A tryptophan set in a loop is the most distinctive residue of this site on the target, a HEPN domain-containing protein. An isoleucine follows it, and helices flank the loop.

Target sequence: MPPLPEDSSGRDSDMRKFAKVEWKRAWLSLESARQLSKSDPNSAASRAYYAVFHGLTAYFALQGKSFTKHTAIRSALHRDLVNTWILSSECGQTFDFLMDLRETGDYGGITQVTEDNANLAIEKANLFLDSIKAASKGLAAMKFTKK

Starting minibinder, 94 residues: DKIRELLKKIARIYLKELEKEGEESEIYKLLKKFVKSPLNVSSEDRKKFLKHFYEEAKRNPELGKLAEEVFKAYPDNPEVAENAIFNAIVELAQ

Folding the sequences together gives this model.
């Protein structure tokens, strides 16, 4: 009899370690956005978007799912979390808003992110991450010391 | 799908009972606050609201059975079932 395939516990441990890295990146990205909101609102908006992107990546990693494209994780958010009411419809609107604002900040040409929109993006990203945390005991159990 | 329909039924039954308590009730006022700011809900307000929901689910066998079915769908993650119930109520109250 050939050796049994290694069970999924090794892959689950790797996905949990990845989720922890991504969850920490989510909160670090949000802190970076706060530091940039006045001096470089375009970059602050990008950082706020990546905060929620990394937060969702961590959430789905705990479910054994991973994504390489922004549109794929957006679709998964709406299909699996918003349409099921695991997250509110405002969470879906927040992600779409931040994704669009990041595109403006990174690629908008003469269109610039304002400081007010950067601050709104940061506030919405924080609330989004709090909603993700509330929806996952695995993420809620992760502890980080700032600094 | 099946969970979404359960959640719609839960929300409609609960909202109907809450409306009977009237717009001056504390829990009705909390719901209005949640509808106004769905993401900015304090842990204390959420806990108070959900306590009222569970008390109603205990008193109303139809509501209790429907809530139990949602929790059965998330047996290892009751926090997901609770979030789904809460968000469905707030969404349908809009």
């Amino acid at each position: 009899m050939p050796p049994l395939p290694e069970d999924s516990s090794g892959r689950d441990s790797d996905m949990r370690k990845f989720a922890k890295v991504e969850w920490k990146r989510a909160w670090l990205s949000l802190e970076s956005a706060r530091q940039l909101s006045k001096s470089d609102p375009n970059s602050a908006a990008s950082r706020a978007y990546y905060a929620v992107f990394h937060g969702l990546t961590a959430y789905f990693a705990l479910q054994g799912k991973s994504f390489t494209k922004h549109t794929a994780i957006r679709s998964a958010l709406h299909r699996d979390l918003v349409n099921t009411w695991i997250l509110s419809s405002e969470c879906g609107q927040t992600f779409d808003f931040l994704m669009d604002l990041r595109e403006t900040g990174d690629y908008g040409g003469i269109t610039q992110v304002t400081e007010d929109n950067a601050n709104l993006a940061i506030e919405k990203a924080n609330l989004f991450l709090d909603s993700i945390k509330a929806a996952s005991k695995g993420l809620a159990a992760m502890k980080f010391t700032k600094k | 799908d099946k969970i979404r329909e359960l959640l719609k039924k839960i929300a409609r039954i609960y909202l109907k009972e809450l409306e009977k308590e009237g717009e001056e009730s504390e829990i009705y006022k909390l719901l209005k606050k949640f509808v106004k700011s769905p993401l900015n809900v304090s842990s204390e307000d959420r806990k108070k609201f959900l306590k009222h929901f569970y008390e109603e689910a205990k008193r109303n066998p139809e509501l209790g059975k429907l809530a139990e079915e949602v929790f059965k769908a998330y047996p290892d993650n009751p926090e997901v079932a609770e979030n789904a119930i809460f968000n469905a109520i707030v969404e349908l109250a809009q």

At the start, binder helices 1 and 5 surround target Trp85, while binder Tyr74 and Val80 meet target Ile86. Every structure and ranking here is a prediction about the interface, untested by experiment. Each design mutates the reference, meaning the best binder so far, and is compared with it. Residues belong to the binder unless marked as the target's.

## Design 1

Q: What does Leu39→Gln + Glu91→Asp + Leu92→Asp do?

A: Predicted binding is far weaker. Loop residue Leu39 lies against target Glu90 and Leu127 in the reference, and Glu91 and Leu92 against target Trp85. The mutant has no reliable placement, plausibly because polar groups replace hydrophobic surface.

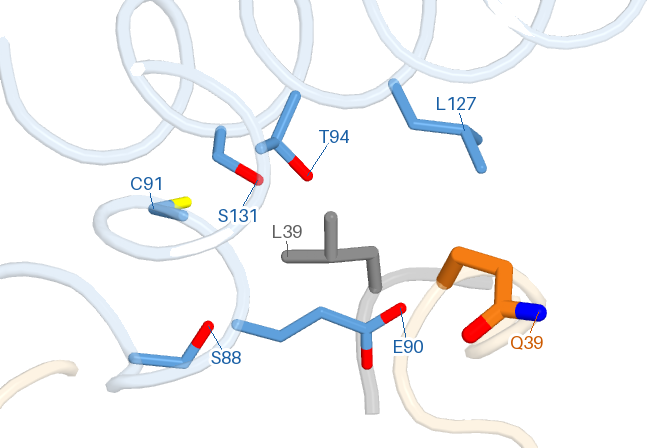
Leu39→Gln overlaid on the reference pose near target Glu90 and Leu127, with the old side chain gray, the new orange and target residues blue. The close-ups each come from a single predicted structure, whose polar contacts are dashed; some don't hold up in repeat predictions, and the text doesn't count them.

## Design 2

Q: How does Glu79→Leu + Val80→Gly + Asn87→Thr fare in helix 5?

A: It ranks lower. Leu79 loses the hydrogen bond to the backbone of target Lys137, and Gly80 only grazes target Ile86. Thr87 keeps asparagine's backbone bond to target Trp85 but drops the one to target Ile86. New bonds from Asn77 and Asn83 apparently fail to compensate.

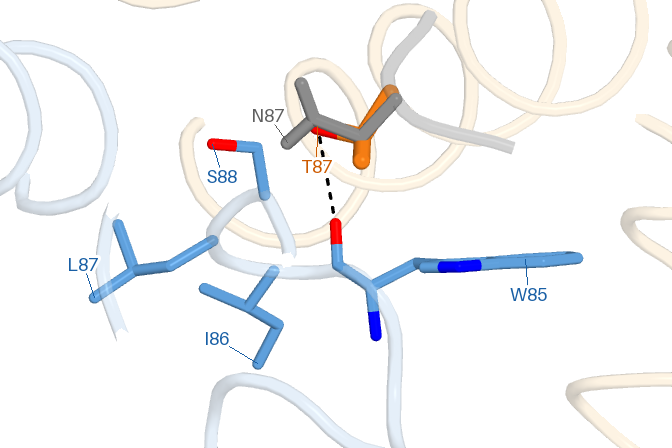
Asn87→Thr beside target Trp85, Ile86 and Ser88.

## Design 3

Q: What follows from the loop mutations Tyr74→Phe + Asn77→Gln?

A: The design ranks far worse, and its pose is uncertain. Originally Tyr74 touches target Ile86 and Asn77 has no steady partner, which does little to explain why such mild changes cost so much.

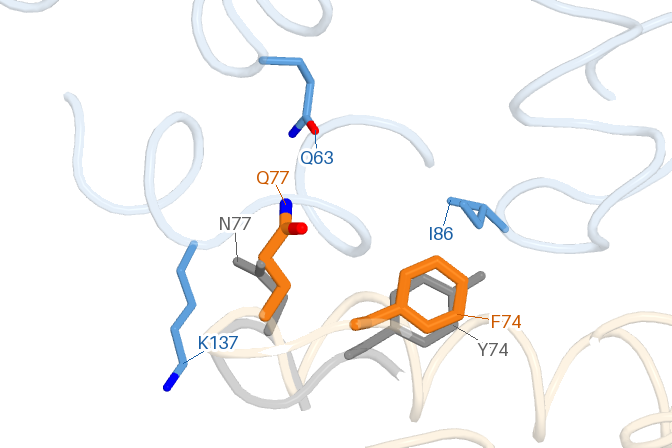
Tyr74→Phe + Asn77→Gln with target Gln63, Ile86 and Lys137.

## Design 4

Q: What about Glu79→Asp + Ala84→Ser + Ala88→Leu?

A: This is predicted to weaken binding greatly, leaving no dependable pose. Both alanines sit by target Trp85, where larger groups may not fit, and aspartate may fall short of target Lys137.

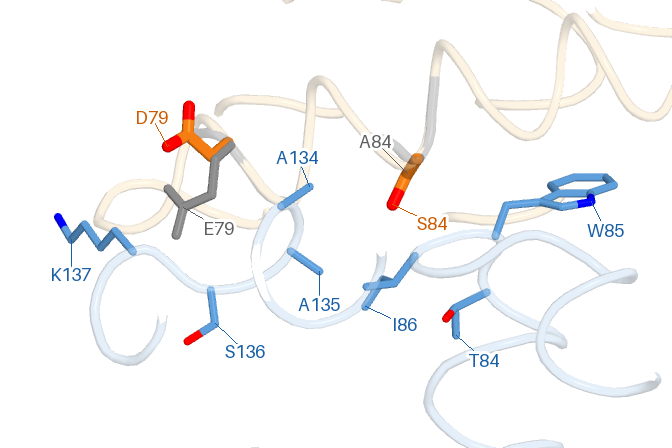
Glu79→Asp + Ala84→Ser overlaid on the reference pose near target Trp85 and Lys137.

## Design 5

Q: Where does Arg4→Glu + Asn87→Phe rank?

A: Far lower, with the binder's position unresolved. In the reference, Arg4 of helix 1 bonds to the target backbone at Asn83, and Asn87 does so at target Trp85 and Ile86. Neither new side chain normally donates hydrogen bonds, a likely handicap.

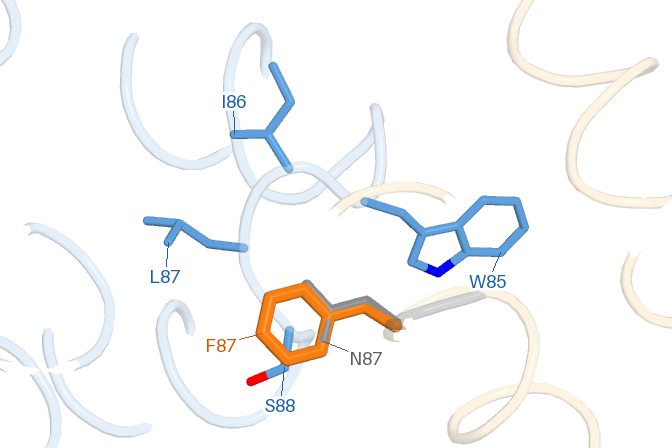
Asn87→Phe overlaid on the reference pose beside target Trp85 and Ile86.

## Design 6

Q: How does helix 5 respond to Glu79→Gln + Asn83→Asp + Ala88→Phe?

A: Predicted binding is much weaker, and no trustworthy complex emerges. Aspartate may be unable to keep Asn83's bond to the backbone of target Ala134, while phenylalanine may crowd target Trp85.

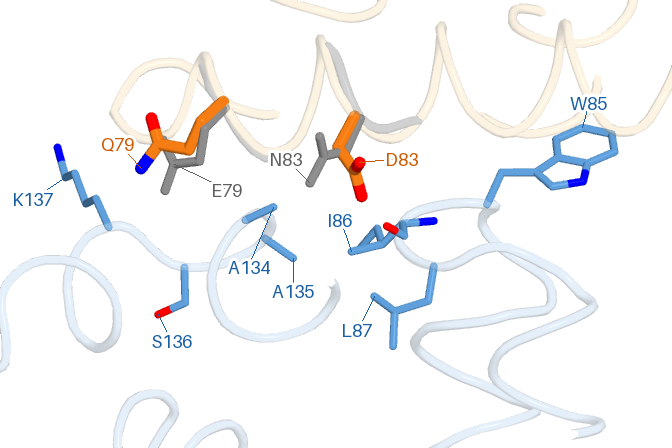
Glu79→Gln + Asn83→Asp overlaid on the reference pose near target Ala134 and Lys137.

## Design 7

Q: What comes of Asn83→Val + Asn87→Met + Glu91→Thr?

A: It ranks far worse. The original side chains hydrogen-bond to target Ala134, Trp85, Ile86 and Ser89. Valine and methionine lack the amide and threonine has less reach, which may be why the binder cannot be placed reliably.

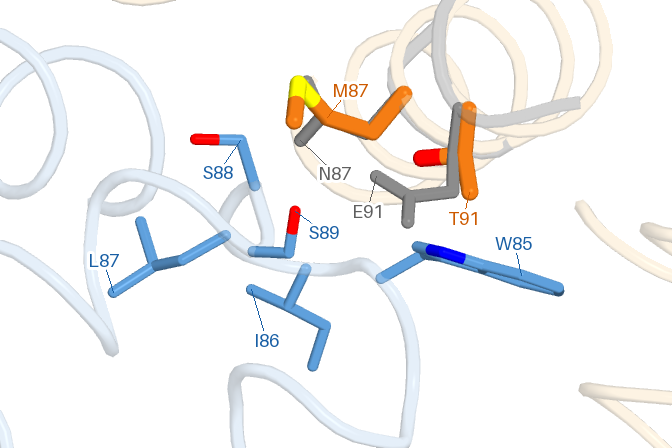
Asn87→Met + Glu91→Thr overlaid on the reference pose by target Trp85, Ile86 and Ser89.

## Design 8

Q: What does the charge reversal Lys47→Glu do in helix 3?

A: Predicted binding is weaker, and the pose becomes doubtful. Lys47 has no lasting contact with the target, so contacts do not explain this.

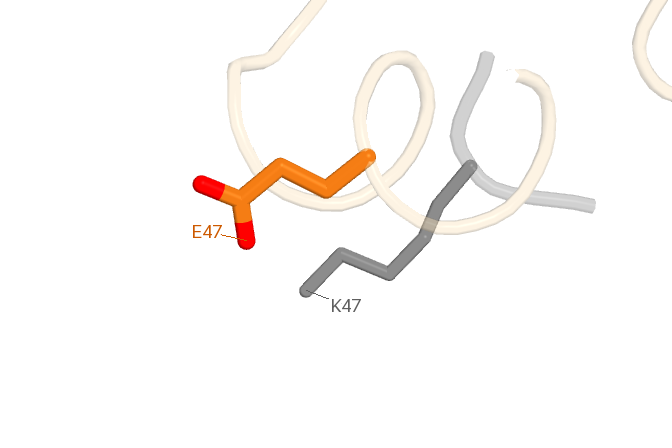
Lys47→Glu, with no target residue close enough to draw.

## Design 9

Q: How does Glu79→Val + Glu91→Leu compare?

A: It ranks much lower, without a settled pose. The glutamates bond to the backbone of target Lys137 and to target Ser89, respectively. Hydrocarbon side chains cannot, though either mutation could be responsible.

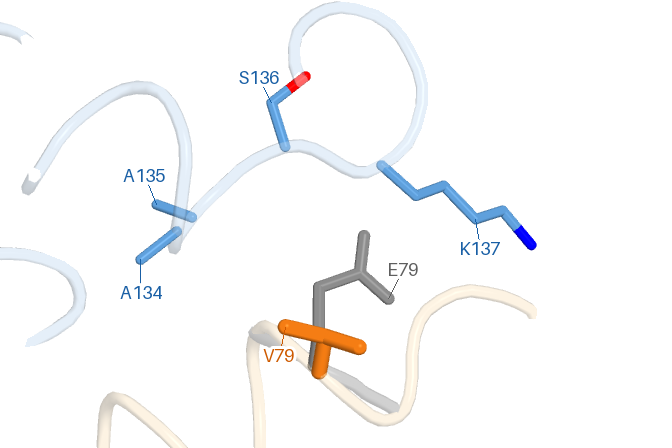
Glu79→Val overlaid on the reference pose near target Ala135 and Lys137.

## Design 10

Q: What is the effect of Val35→Lys + Val80→Ala?

A: Predicted binding is stronger, and this becomes the reference. Position 35, in helix 2, has no steady target contact either way. Ala80 still meets target Ile86, which Asn83 now touches too, while Ala84 settles against target Trp85 and Glu91 hydrogen-bonds to it. The smaller residue may let helix 5 seat closer, but neither mutation is tested alone.

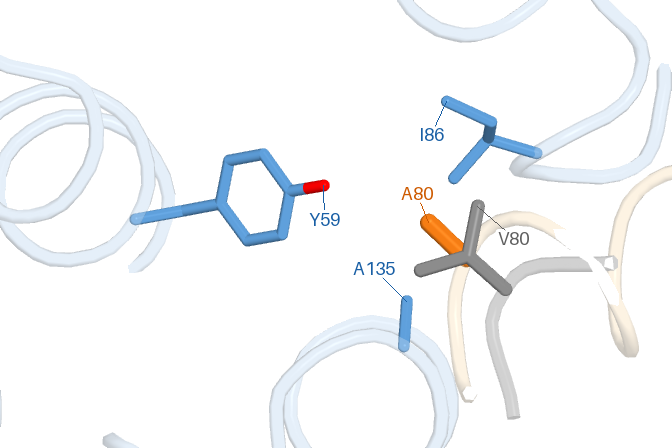
Val80→Ala among target Tyr59, Ile86 and Ala135.

## Design 11

Q: What happens with Asn77→Gln alone?

A: It ranks higher and is carried forward. In the current reference, Asn77 bonds to the backbone of target Ala135. The longer glutamine bonds to target Gln63 instead, and Glu79 gains contact with target Ser136 and a backbone bond to target Lys137. The extra reach seems to suit this loop.

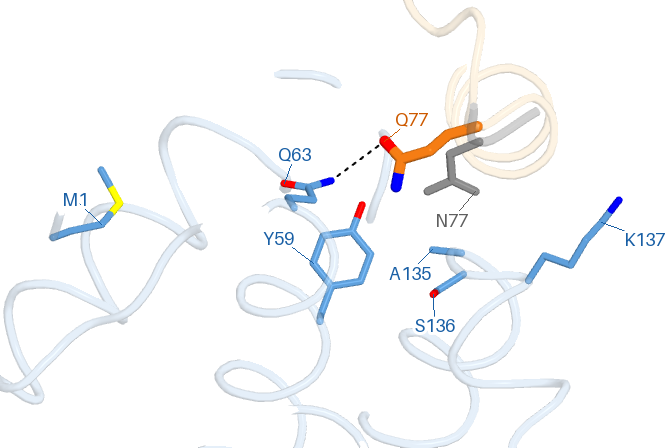
Asn77→Gln with target Tyr59, Gln63 and Ala135.

## Design 12

Q: Where does Lys8→Phe + Glu79→Lys + Ala84→Tyr rank?

A: Far lower, with no credible docking. Ala84 nestles against target Trp85 and Ile86, probably leaving no room for tyrosine. Changing Lys8, also on that tryptophan, or putting a positive charge beside target Lys137 may contribute.

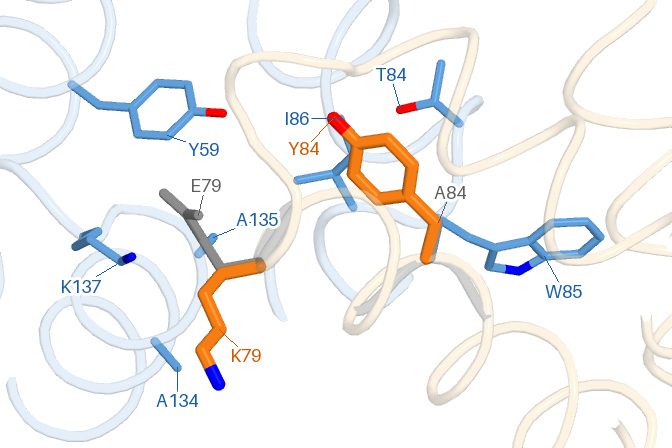
Glu79→Lys + Ala84→Tyr overlaid on the reference pose near target Trp85, Ile86 and Lys137.

## Design 13

Q: How does Tyr74→Phe + Glu79→Ala + Ile89→Thr fare?

A: The combination is predicted to strengthen binding and becomes the reference. Phe74 stays on target Ile86, Ala79 touches target Ala135 but gives up the bond to target Lys137, and position 89 remains without a steady partner. These contacts offer no clear cause. Phe74 and Gln77, unfavorable together in design 3, now coexist, so their effect appears to depend on the surrounding sequence.

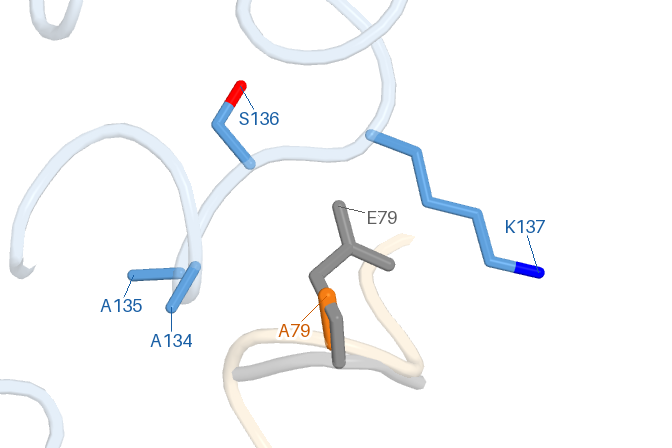
Glu79→Ala beside target Ala135, Ser136 and Lys137.

## Design 14

Q: What does Pro78→Gly do at the start of helix 5?

A: The ranking is essentially unchanged, and the reference stays. Proline's faint contact with target Lys137 disappears. Asp76 gains a bond to target Ser136 while Gln77 loses its bond to target Gln63, among shifts that may cancel out.

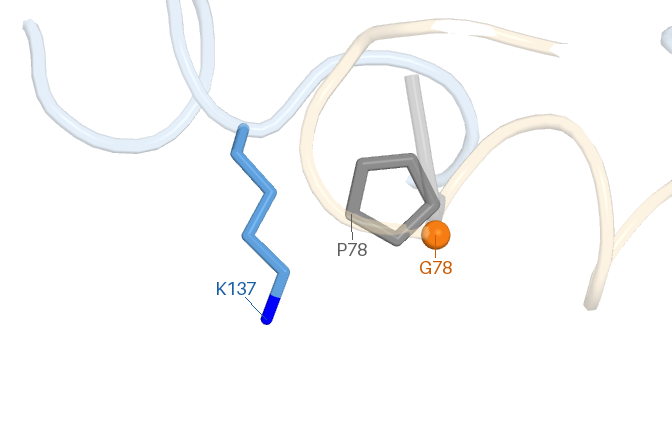
Pro78→Gly near target Lys137.

## Design 15

Q: What results from Asn87→Glu?

A: Predicted binding is far weaker. Glutamate still rests against target Trp85 and Ser88, but the backbone bonds to target Trp85 and Ile86 vanish. This single mutation suggests that the target loop needs asparagine's neutral, hydrogen-donating amide.

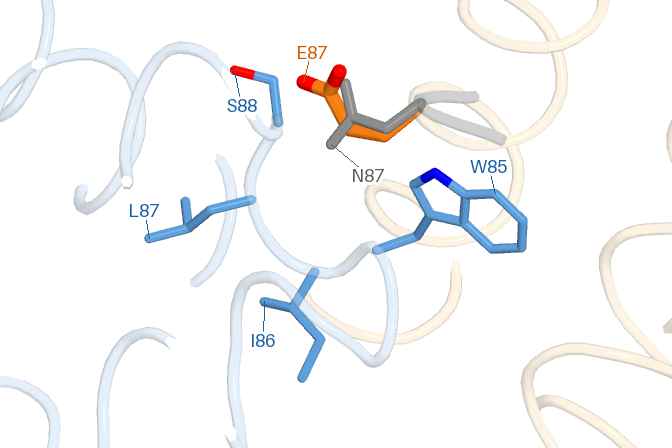
Asn87→Glu beside target Trp85, Ile86 and Ser88.

## Design 16

Q: What about Arg4→Gln + Ala80→Tyr + Ala84→Tyr?

A: The design ranks far worse and finds no convincing pose. Tyrosines probably overfill the spaces where Ala80 meets target Ile86 and Ala84 meets target Trp85. Arg4's bond to target Asn83 may also be missed.

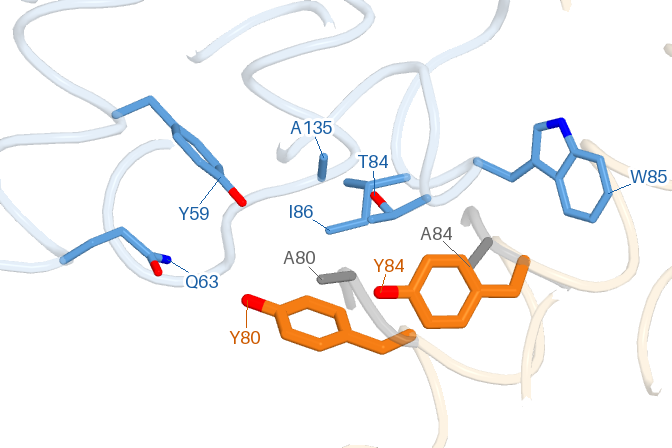
Ala80→Tyr + Ala84→Tyr with target Tyr59, Trp85 and Ile86.

## Design 17

Q: How does Ala80→Ser compare?

A: It ranks far lower. Serine keeps alanine's contact with target Ile86 and adds hydrogen bonds to target Tyr59 and the backbone of target Ala135, so contacts alone do not explain the drop. Burying the hydroxyl may cost more than those bonds return.

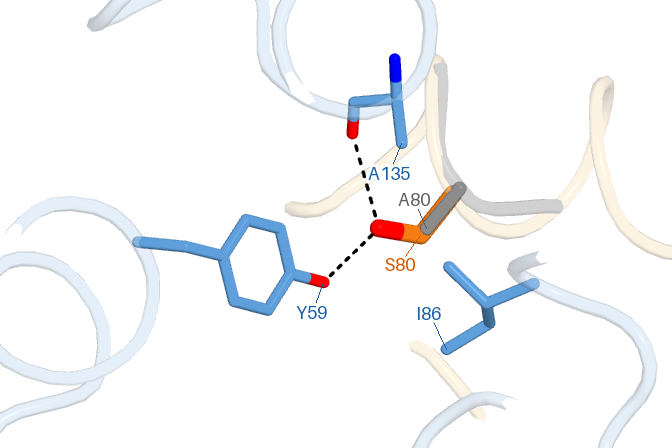
Ala80→Ser among target Tyr59, Ile86 and Ala135.

## What the predictions favor

Design 13 is the best overall, ranking far higher than the start with a confidently predicted interface. It carries Val35→Lys + Tyr74→Phe + Asn77→Gln + Glu79→Ala + Val80→Ala + Ile89→Thr.

Final sequence: DKIRELLKKIARIYLKELEKEGEESEIYKLLKKFKKSPLNVSSEDRKKFLKHFYEEAKRNPELGKLAEEVFKAFPDQPAAAENAIFNATVELAQ

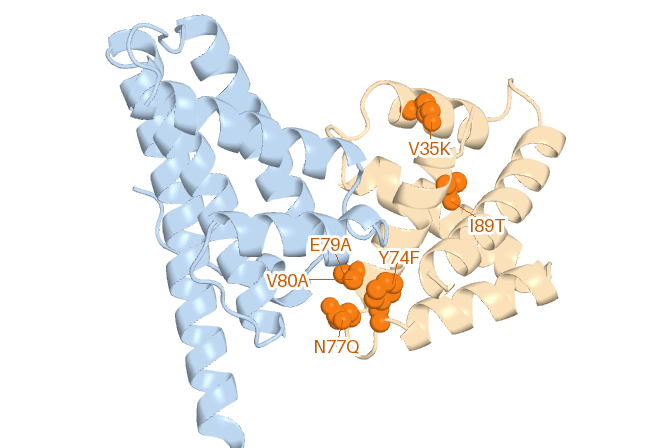
The final complex, with the target pale blue, the binder pale orange and side chains that differ from the start as orange spheres.

The predictions favor enclosing target Trp85 with the long side chains of Arg4, Leu7, Lys8 and Glu91 and the small ones of Ala84 and Ala88. Amides at Asn83 and Asn87 bond to the target loop's backbone, and Gln77 reaches target Gln63. Nonpolar Phe74 and Ala80 cover target Ile86, while Leu39 rests on target Leu127. Single mutations support Asn87, Ala80 and Gln77; the other interface preferences rest on contacts and combined mutations.

Avoid replacing Asn87, making position 80 polar, or adding bulk at 80, 84 and 88. In these models, the target prefers small nonpolar side chains where helix 5 comes closest, with amides placed to meet its backbone.